Client: The target is the Pezizomycotina methylated-DNA-[protein]-cysteine S-methyltransferase DNA binding domain-containing protein.

Target sequence: MPRTDEAEWWFNAVYEAVREIPPGCVTSYGHIALLLGYPKRPRQVGVCLKHLPAEEGEDFFHSGNVPWQRVVNSKGMVSHRGPGSAERQAEALRAEGVEVQSDSMGEFYVDVARYGWFPDRLPSEVLEEDAEEEEEV

Starting antibody Fv, numbered sequentially along its heavy (HC) and light (LC) chains: VH: QVQLVQSGAEVKKPGASVKVSCKAFGYTFLDDTFHWVRQAPGQGLEWVGWIVFNYDVARYAQKFQGRVTMTRDTSISTAYMELSRLRSDDTAVYYCARADLDFDSLDVSWGQGTMVTVSS VL: DIQMTQSPSSVSASVGDRVTIACQASQYIDDALNWYQQRPGKAPQLLIYAADKLASGVPSRFSGSGSGTDFTLTINSLQPEDFATYYCQQDYSEEDTFGGGTKLEIK

Here is the predicted structure of the unmutated complex.
Amino acid sequence: MPRTDEAEWWFNAVYEAVREIPPGCVTSYGHIALLLGYPKRPRQVGVCLKHLPAEEGEDFFHSGNVPWQRVVNSKGMVSHRGPGSAERQAEALRAEGVEVQSDSMGEFYVDVARYGWFPDRLPSEVLEEDAEEEEEV
Amino acid sequence: QVQLVQSGAEVKKPGASVKVSCKAFGYTFLDDTFHWVRQAPGQGLEWVGWIVFNYDVARYAQKFQGRVTMTRDTSISTAYMELSRLRSDDTAVYYCARADLDFDSLDVSWGQGTMVTVSS
Amino acid sequence: DIQMTQSPSSVSASVGDRVTIACQASQYIDDALNWYQQRPGKAPQLLIYAADKLASGVPSRFSGSGSGTDFTLTINSLQPEDFATYYCQQDYSEEDTFGGGTKLEIK
Repeated sequence: MPRTDEAEWWFNAVYEAVREIPPGCVTSYGHIALLLGYPKRPRQVGVCLKHLPAEEGEDFFHSGNVPWQRVVNSKGMVSHRGPGSAERQAEALRAEGVEVQSDSMGEFYVDVARYGWFPDRLPSEVLEEDAEEEEEV
Repeated sequence: QVQLVQSGAEVKKPGASVKVSCKAFGYTFLDDTFHWVRQAPGQGLEWVGWIVFNYDVARYAQKFQGRVTMTRDTSISTAYMELSRLRSDDTAVYYCARADLDFDSLDVSWGQGTMVTVSS
Repeated sequence: DIQMTQSPSSVSASVGDRVTIACQASQYIDDALNWYQQRPGKAPQLLIYAADKLASGVPSRFSGSGSGTDFTLTINSLQPEDFATYYCQQDYSEEDTFGGGTKLEIK
């Protein structure tokens, strides 16, 4: 089905939030959902990342400007978003200096205690609140 | 994997308050939601509310607005539900449940339940 | 809030039977529908999430279907351990409303 205006807003909101994750850090699908005010939507965050367009197209958000690799599950495991996706994510994270471990079953893990990024609010929201307080008369 | 242990049974008089605790053992994730669900004797499940454990974000069923407060103490991995102005029809088993909702999974762990009896 | 209506309220069946339980939401909830099993004296256990996804460790004889407002839990080849009460629950809204339950009794 084509995206509704609400679905389009959600896709864009997720991609903008993911762009705020610092290099060398990871967060969870659930934490992105929480930061957006919808803590019960981690699955819908993953759907956005699974459908992130390749850079070669004409889409505003794409794999070259949204750091899709910086989102792991709540246990630090690299999720399977499609064929070969977990291996590509592990490689992208390692290129940022994030250590990615693998187990005997071929699953990939990131130490979220070391690399985790779990702010209470998006950095952009903090800046907006500070600006509003400075405008007060 | 995550084990939830609730506080013991309580007997209360109408008009009193009760505070039920739910302690989590095992790995605790920052985005976990803790739910409170009650079940009156012989009745179905009734959702009371949820709280995001590491953030003070909570929602309550409309029926309980103004009478229920959900809190947590992250230092001891414990969630709380306080219900005030108790009535006899608040007699129920109160369950806590931890939901770990992820992209490709949902894991739900339940406490053993806490019987709260409200009688004169 | 979103009301969840389960039917039937109870059903008697024999081991080996196929049982179908319906759940209807008062408004659109996409696929945000979970099914729980509760045995007497026990806490509920998750069976199905997101309408049709089996929870970890749940036998393949359980299946879920539906989207929007109409949902179904199906148990194929009923086993003795399946005699319990089943609840649907929506998690689309900020309130996590349960259905009234369906008690599955042995004939």

Consultant: All structures and binding effects here are inferred by computation, not observed.

Client: Tell me what HC D100E, HC F103L and LC D91E together do to predicted affinity.

Consultant: They lower it sharply. In the starting design, HC D100 hydrogen-bonds to target S74 and forms a salt bridge with K75, HC F103 lies against target Y29, R43, G46, S79 and R81, and LC D91 grazes target K40. The mutant cannot be placed reliably on the target, so the cause is unclear. The start remains the baseline.

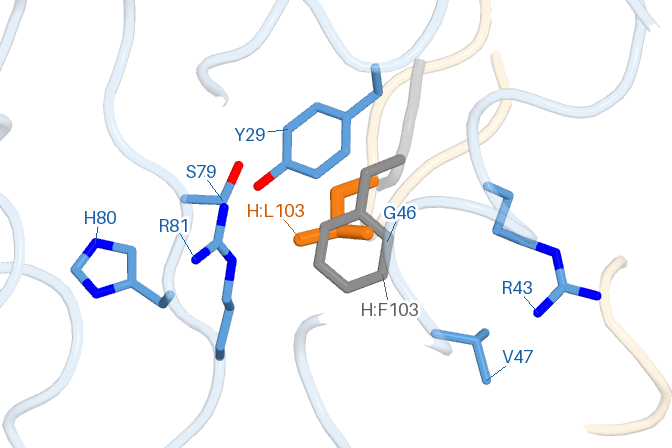
HC F103L near target Y29, R43 and S79, with the old side chain gray, the new one orange and target residues blue. These views use one predicted model apiece and draw its polar contacts as dashes; the text follows the consensus of the predictions, so the two can differ.

Client: Is predicted binding worse or better with HC Y55H, D100Y and F103L?

Consultant: Worse. HC H55 keeps the hydrogen bond to target H31 and adds one to D120. However, HC Y100 gives up the target S74 bond and K75 salt bridge for packing and a bond to N73, while the smaller HC L103 loses target R43 and S79. The binder also shifts, so no single replacement takes the blame.

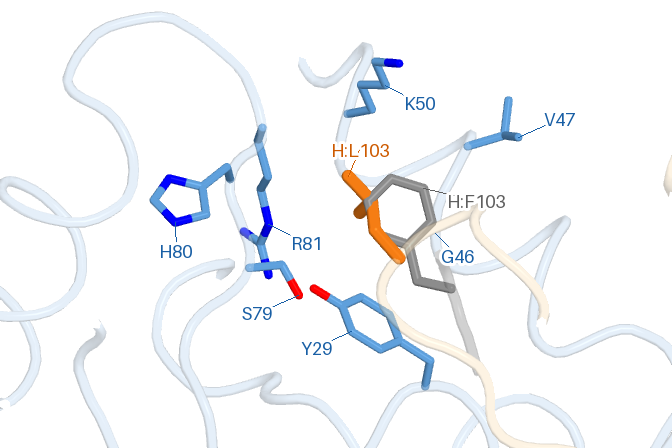
HC F103L beside target Y29, G46 and R81.

Client: Label the mutant with HC Y55L, HC D102E and LC S93R as a predicted gain, loss or neutral.

Consultant: A large loss. In the baseline, HC Y55 hydrogen-bonds to target H31, HC D102 to the side chain and backbone of target S74, and the LC S93 backbone to target K40. No trustworthy complex emerges to show which of these fails.

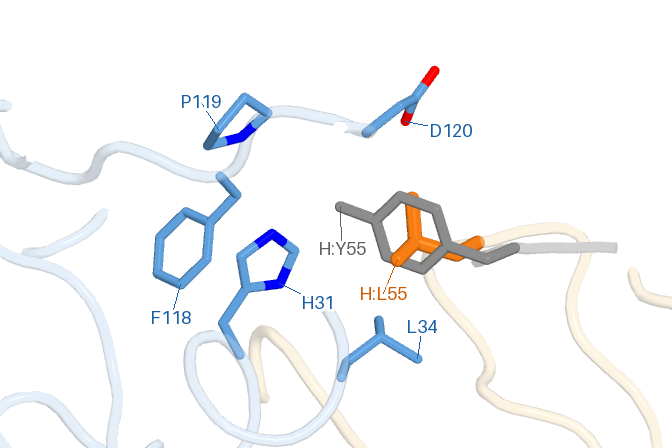
HC Y55L with target H31, L34 and D120.

Client: Is the mutant with HC F29S and L101Y expected to keep, gain or lose binding?

Consultant: Likely to gain, and it becomes the baseline. HC S29 still touches target S74, and HC Y101, in CDR-H3, meets target K40 and P42 as leucine does. An aromatic ring may cover that lysine and proline better, but the partners are unchanged and neither replacement appears alone.

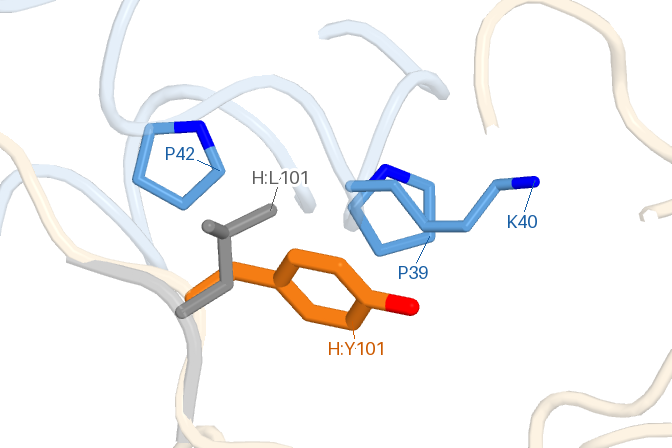
HC L101Y beside target P39, K40 and P42.

Client: What does HC D31V do to computed affinity?

Consultant: Raises it, so valine joins the baseline. This CDR-H1 aspartate hydrogen-bonds to target S28 and rests against G30 and H31; valine instead contacts target G30 and L34. A compact nonpolar side chain plausibly suits this helix surface, and the hydrogen bond seems dispensable.

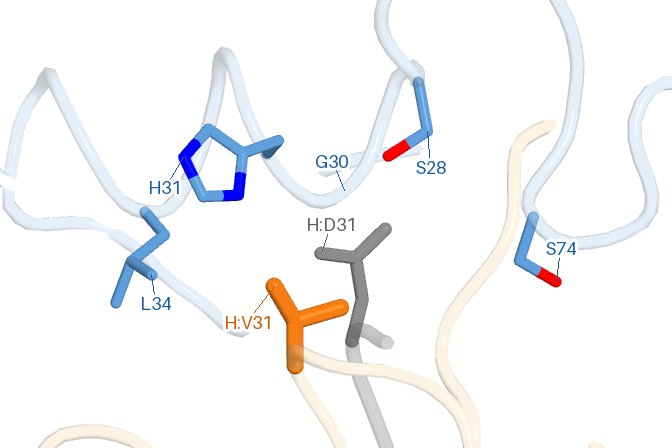
HC D31V with target S28, G30, H31 and L34.

Client: Is modelled binding worse or better with HC D102K and LC E94Q?

Consultant: Worse. LC Q94 gains a bond to the target G37 backbone, but HC K102 loses the hold on target N73 and S74, and neighboring HC F103 loses much of its packing. Lysine's charged tip cannot accept hydrogen bonds as aspartate does, which may explain the decline.

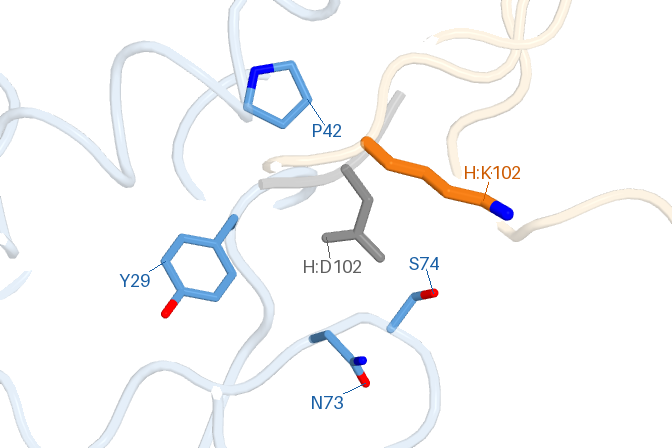
HC D102K near target P42, N73 and S74.

Client: Is HC D102Q with LC Y92R a gain, a loss or neutral in the predictions?

Consultant: A loss. HC Q102 keeps a bond to target S74 but loses the one to its backbone, along with the N73 contact. LC R92, replacing a barely engaged tyrosine, pairs with target E6 and makes a backbone bond with R41, yet sits near that arginine's positive charge. Either replacement could be responsible.

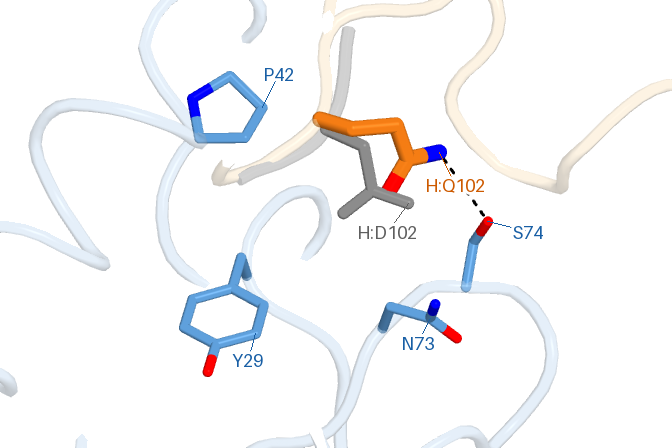
HC D102Q near target N73 and S74.

Client: Should I expect HC V31E, Y55F and F103Y to keep, gain or lose binding?

Consultant: Likely to keep it, and the baseline stands. HC E31 trades target L34 for H31 and a bond to S28. HC F55 still lies against target H31 and L34, and HC Y103 keeps phenylalanine's partners. The aromatic swaps look tolerated, though opposing effects could cancel.

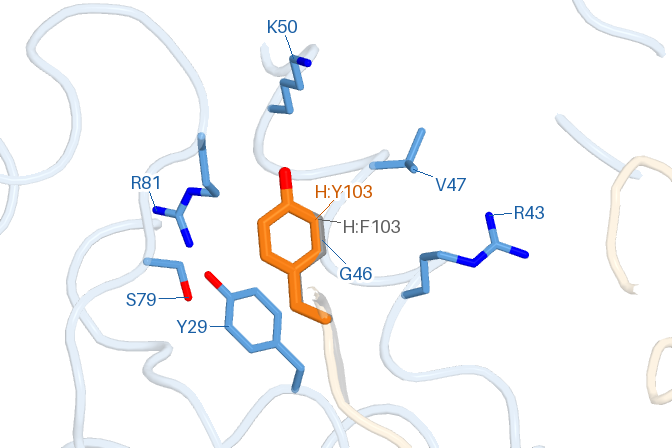
HC F103Y among target Y29, R43, G46, S79 and R81.

Client: Tell me what LC D31Y does to predicted affinity.

Consultant: Lowers it. This CDR-L1 aspartate forms a salt bridge with target R43, whereas uncharged tyrosine finds no lasting contact. As the only replacement, it suggests that the charge pair matters.

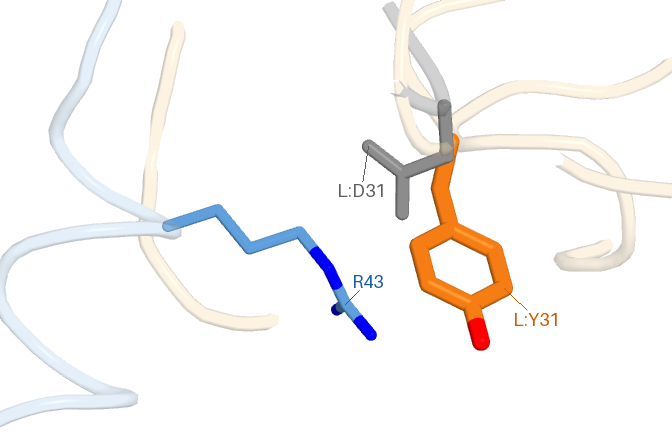
LC D31Y beside target R43.

Client: Is computed binding worse or better with HC S29F, D100H and F103E?

Consultant: Better, and all three enter the baseline. The restored HC F29 lies against target S74 and K75, where serine only brushes S74. HC H100 exchanges the target K75 salt bridge for a bond to S74. HC E103 gives up broad packing but keeps target Y29 and hydrogen-bonds to S79. Polar partners may suit these loop serines, though the individual contributions cannot be separated.

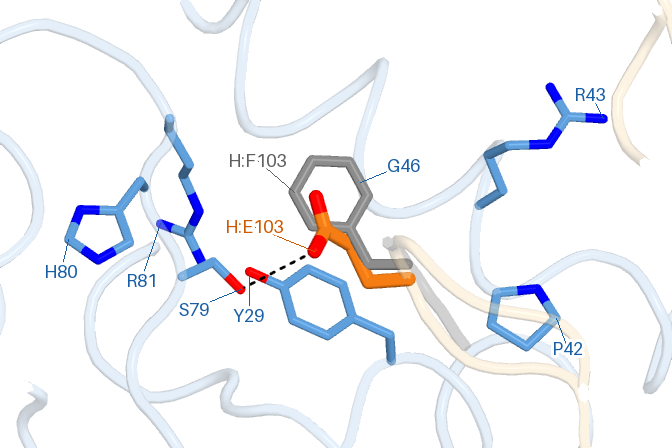
HC F103E with target Y29, R43, S79 and R81.

Client: Label HC V31P as gain, loss or neutral for modelled binding.

Consultant: Loss. Proline keeps valine's contact with target L34 and adds G30, but HC L30 loses target F118 and HC W50 loses target K40. Proline restricts the backbone, so it may distort CDR-H1.

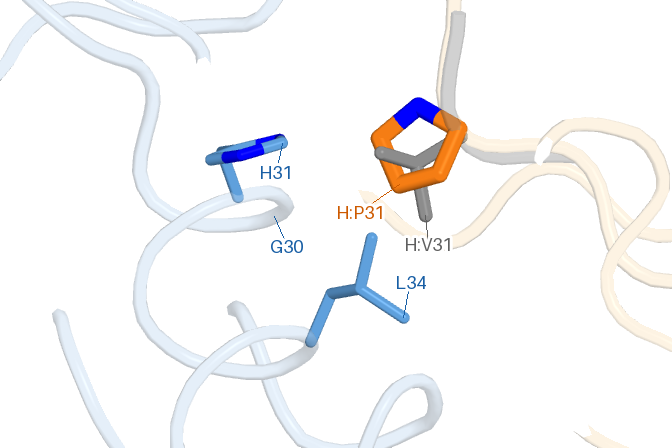
HC V31P beside target G30, H31 and L34.

Client: Is HC E103M expected to keep, gain or lose binding?

Consultant: Likely to keep it, so glutamate stays. Methionine loses the hydrogen bond to target S79 but nestles against Y29, G46 and S79. Packing may compensate, and a negative charge appears unnecessary here.

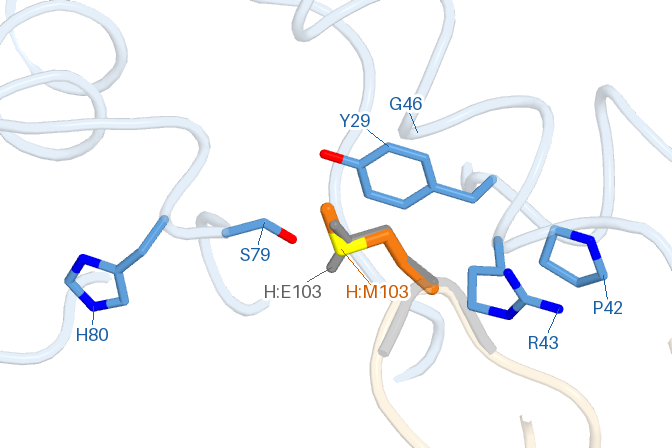
HC E103M with target Y29, G46 and S79.

Client: What do HC F29I, Y55N and D102S do to predicted affinity?

Consultant: They lower it greatly. HC I29 loses target K75. HC N55 only skims target L34, where tyrosine covers H31, L34 and D120. HC S102 lets go of target N73 and S74. Smaller side chains thin several patches at once, which probably accounts for the drop.

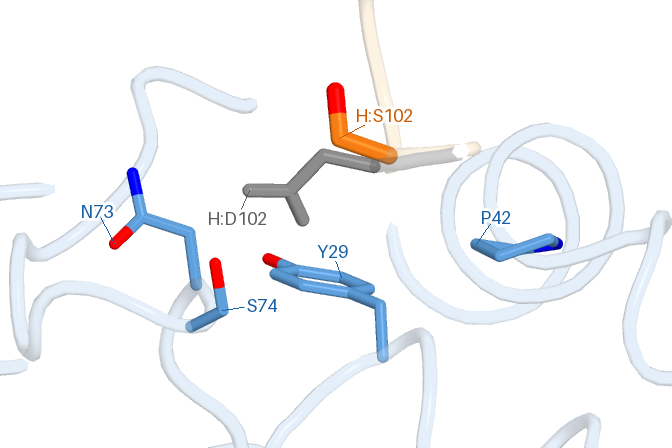
HC D102S near target P42, N73 and S74.

Client: Is predicted binding worse or better with HC L30Y and LC A32E?

Consultant: Far worse. Where alanine hardly reaches target R43, LC E32 forms a salt bridge with it and a bond to Q44. HC Y30, however, loses leucine's contact with target F118. That nonpolar contact may be important, or the glutamate may carry a cost its contacts do not reveal.

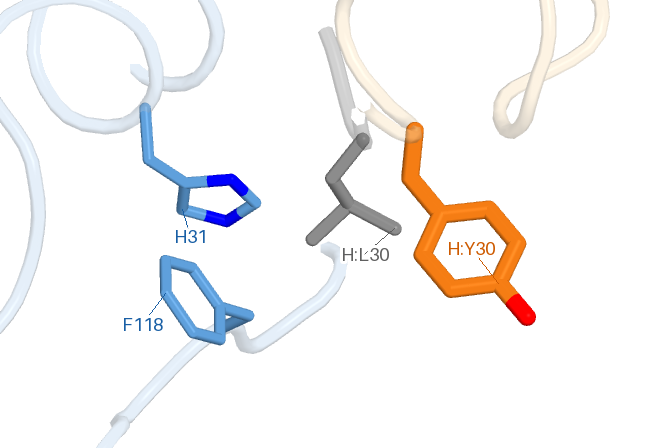
HC L30Y near target H31 and F118.

Client: Classify HC V31S with LC K53H as a computed gain, loss or neutral.

Consultant: Loss. HC S31 still touches target L34, but HC F29 loses target K75. Neither residue at LC 53 engages the target steadily. Serine may be a poorer partner for leucine than valine is, though the contacts explain little.

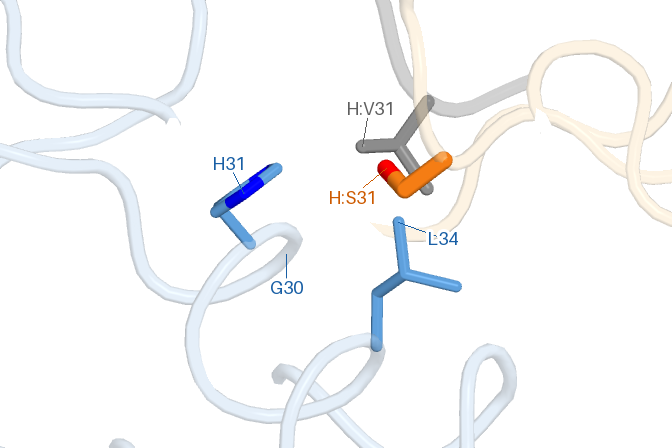
HC V31S beside target G30, H31 and L34.

Client: Is the mutant with HC F29M, Y101F and E103Q expected to keep, gain or lose binding?

Consultant: Likely to lose a great deal. HC M29 loses target K75, yet HC F101 retains target K40 and P42, and HC Q103 retains target Y29 and the S79 bond. The contacts do not account for so large a fall.

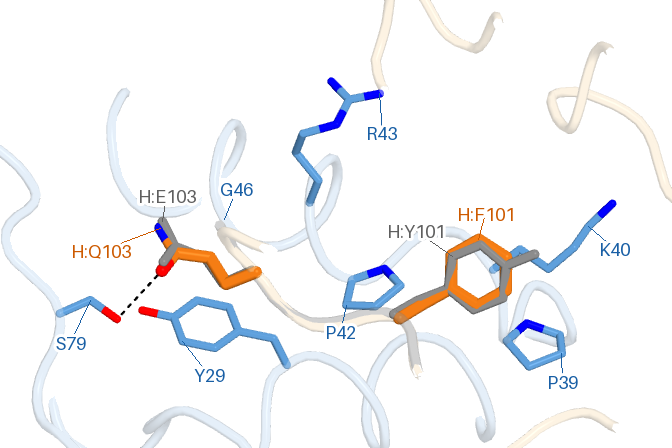
HC E103Q and Y101F with target Y29, K40, P42 and S79.

Client: Which design ranks highest overall?

Consultant: The baseline carrying HC D31V, D100H, L101Y and F103E, with HC F29 as at the start. It is predicted to bind far better than the starting design, with a confidently modelled interface.

Its sequence: VH: QVQLVQSGAEVKKPGASVKVSCKAFGYTFLVDTFHWVRQAPGQGLEWVGWIVFNYDVARYAQKFQGRVTMTRDTSISTAYMELSRLRSDDTAVYYCARAHYDEDSLDVSWGQGTMVTVSS VL: DIQMTQSPSSVSASVGDRVTIACQASQYIDDALNWYQQRPGKAPQLLIYAADKLASGVPSRFSGSGSGTDFTLTINSLQPEDFATYYCQQDYSEEDTFGGGTKLEIK

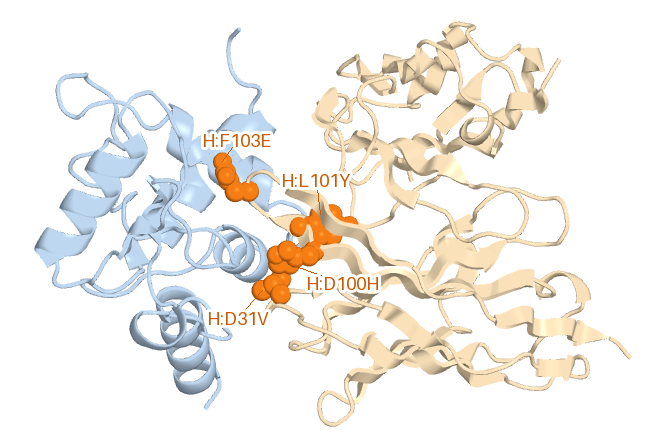
The final complex, with the target pale blue, the binder pale orange and side chains that differ from the start as orange spheres.

Client: What does this target want from a binder?

Consultant: In CDR-H3, the predictions favor aspartate at HC 102 bonding to target S74, alongside histidine at HC 100 and tyrosine at HC 101 over target K40 and P42, although all that evidence comes from combined replacements. HC 103, against target Y29, accepts glutamate or methionine.

Elsewhere they favor nonpolar and aromatic packing: HC F29 on target S74 and K75, HC L30 on target F118, HC V31 on target L34, and tyrosine or phenylalanine at HC 55 on target H31 and L34. LC 31 should stay acidic for target R43. HC W50, HC V52 and LC D96 hold the target's P39–K40 loop, but no mutant probes them.

The predictions argue against proline at HC 31 and tyrosine at LC 31 and, less directly, against replacing HC D102 or L30. Even a new salt bridge does not ensure better predicted binding when established contacts disappear.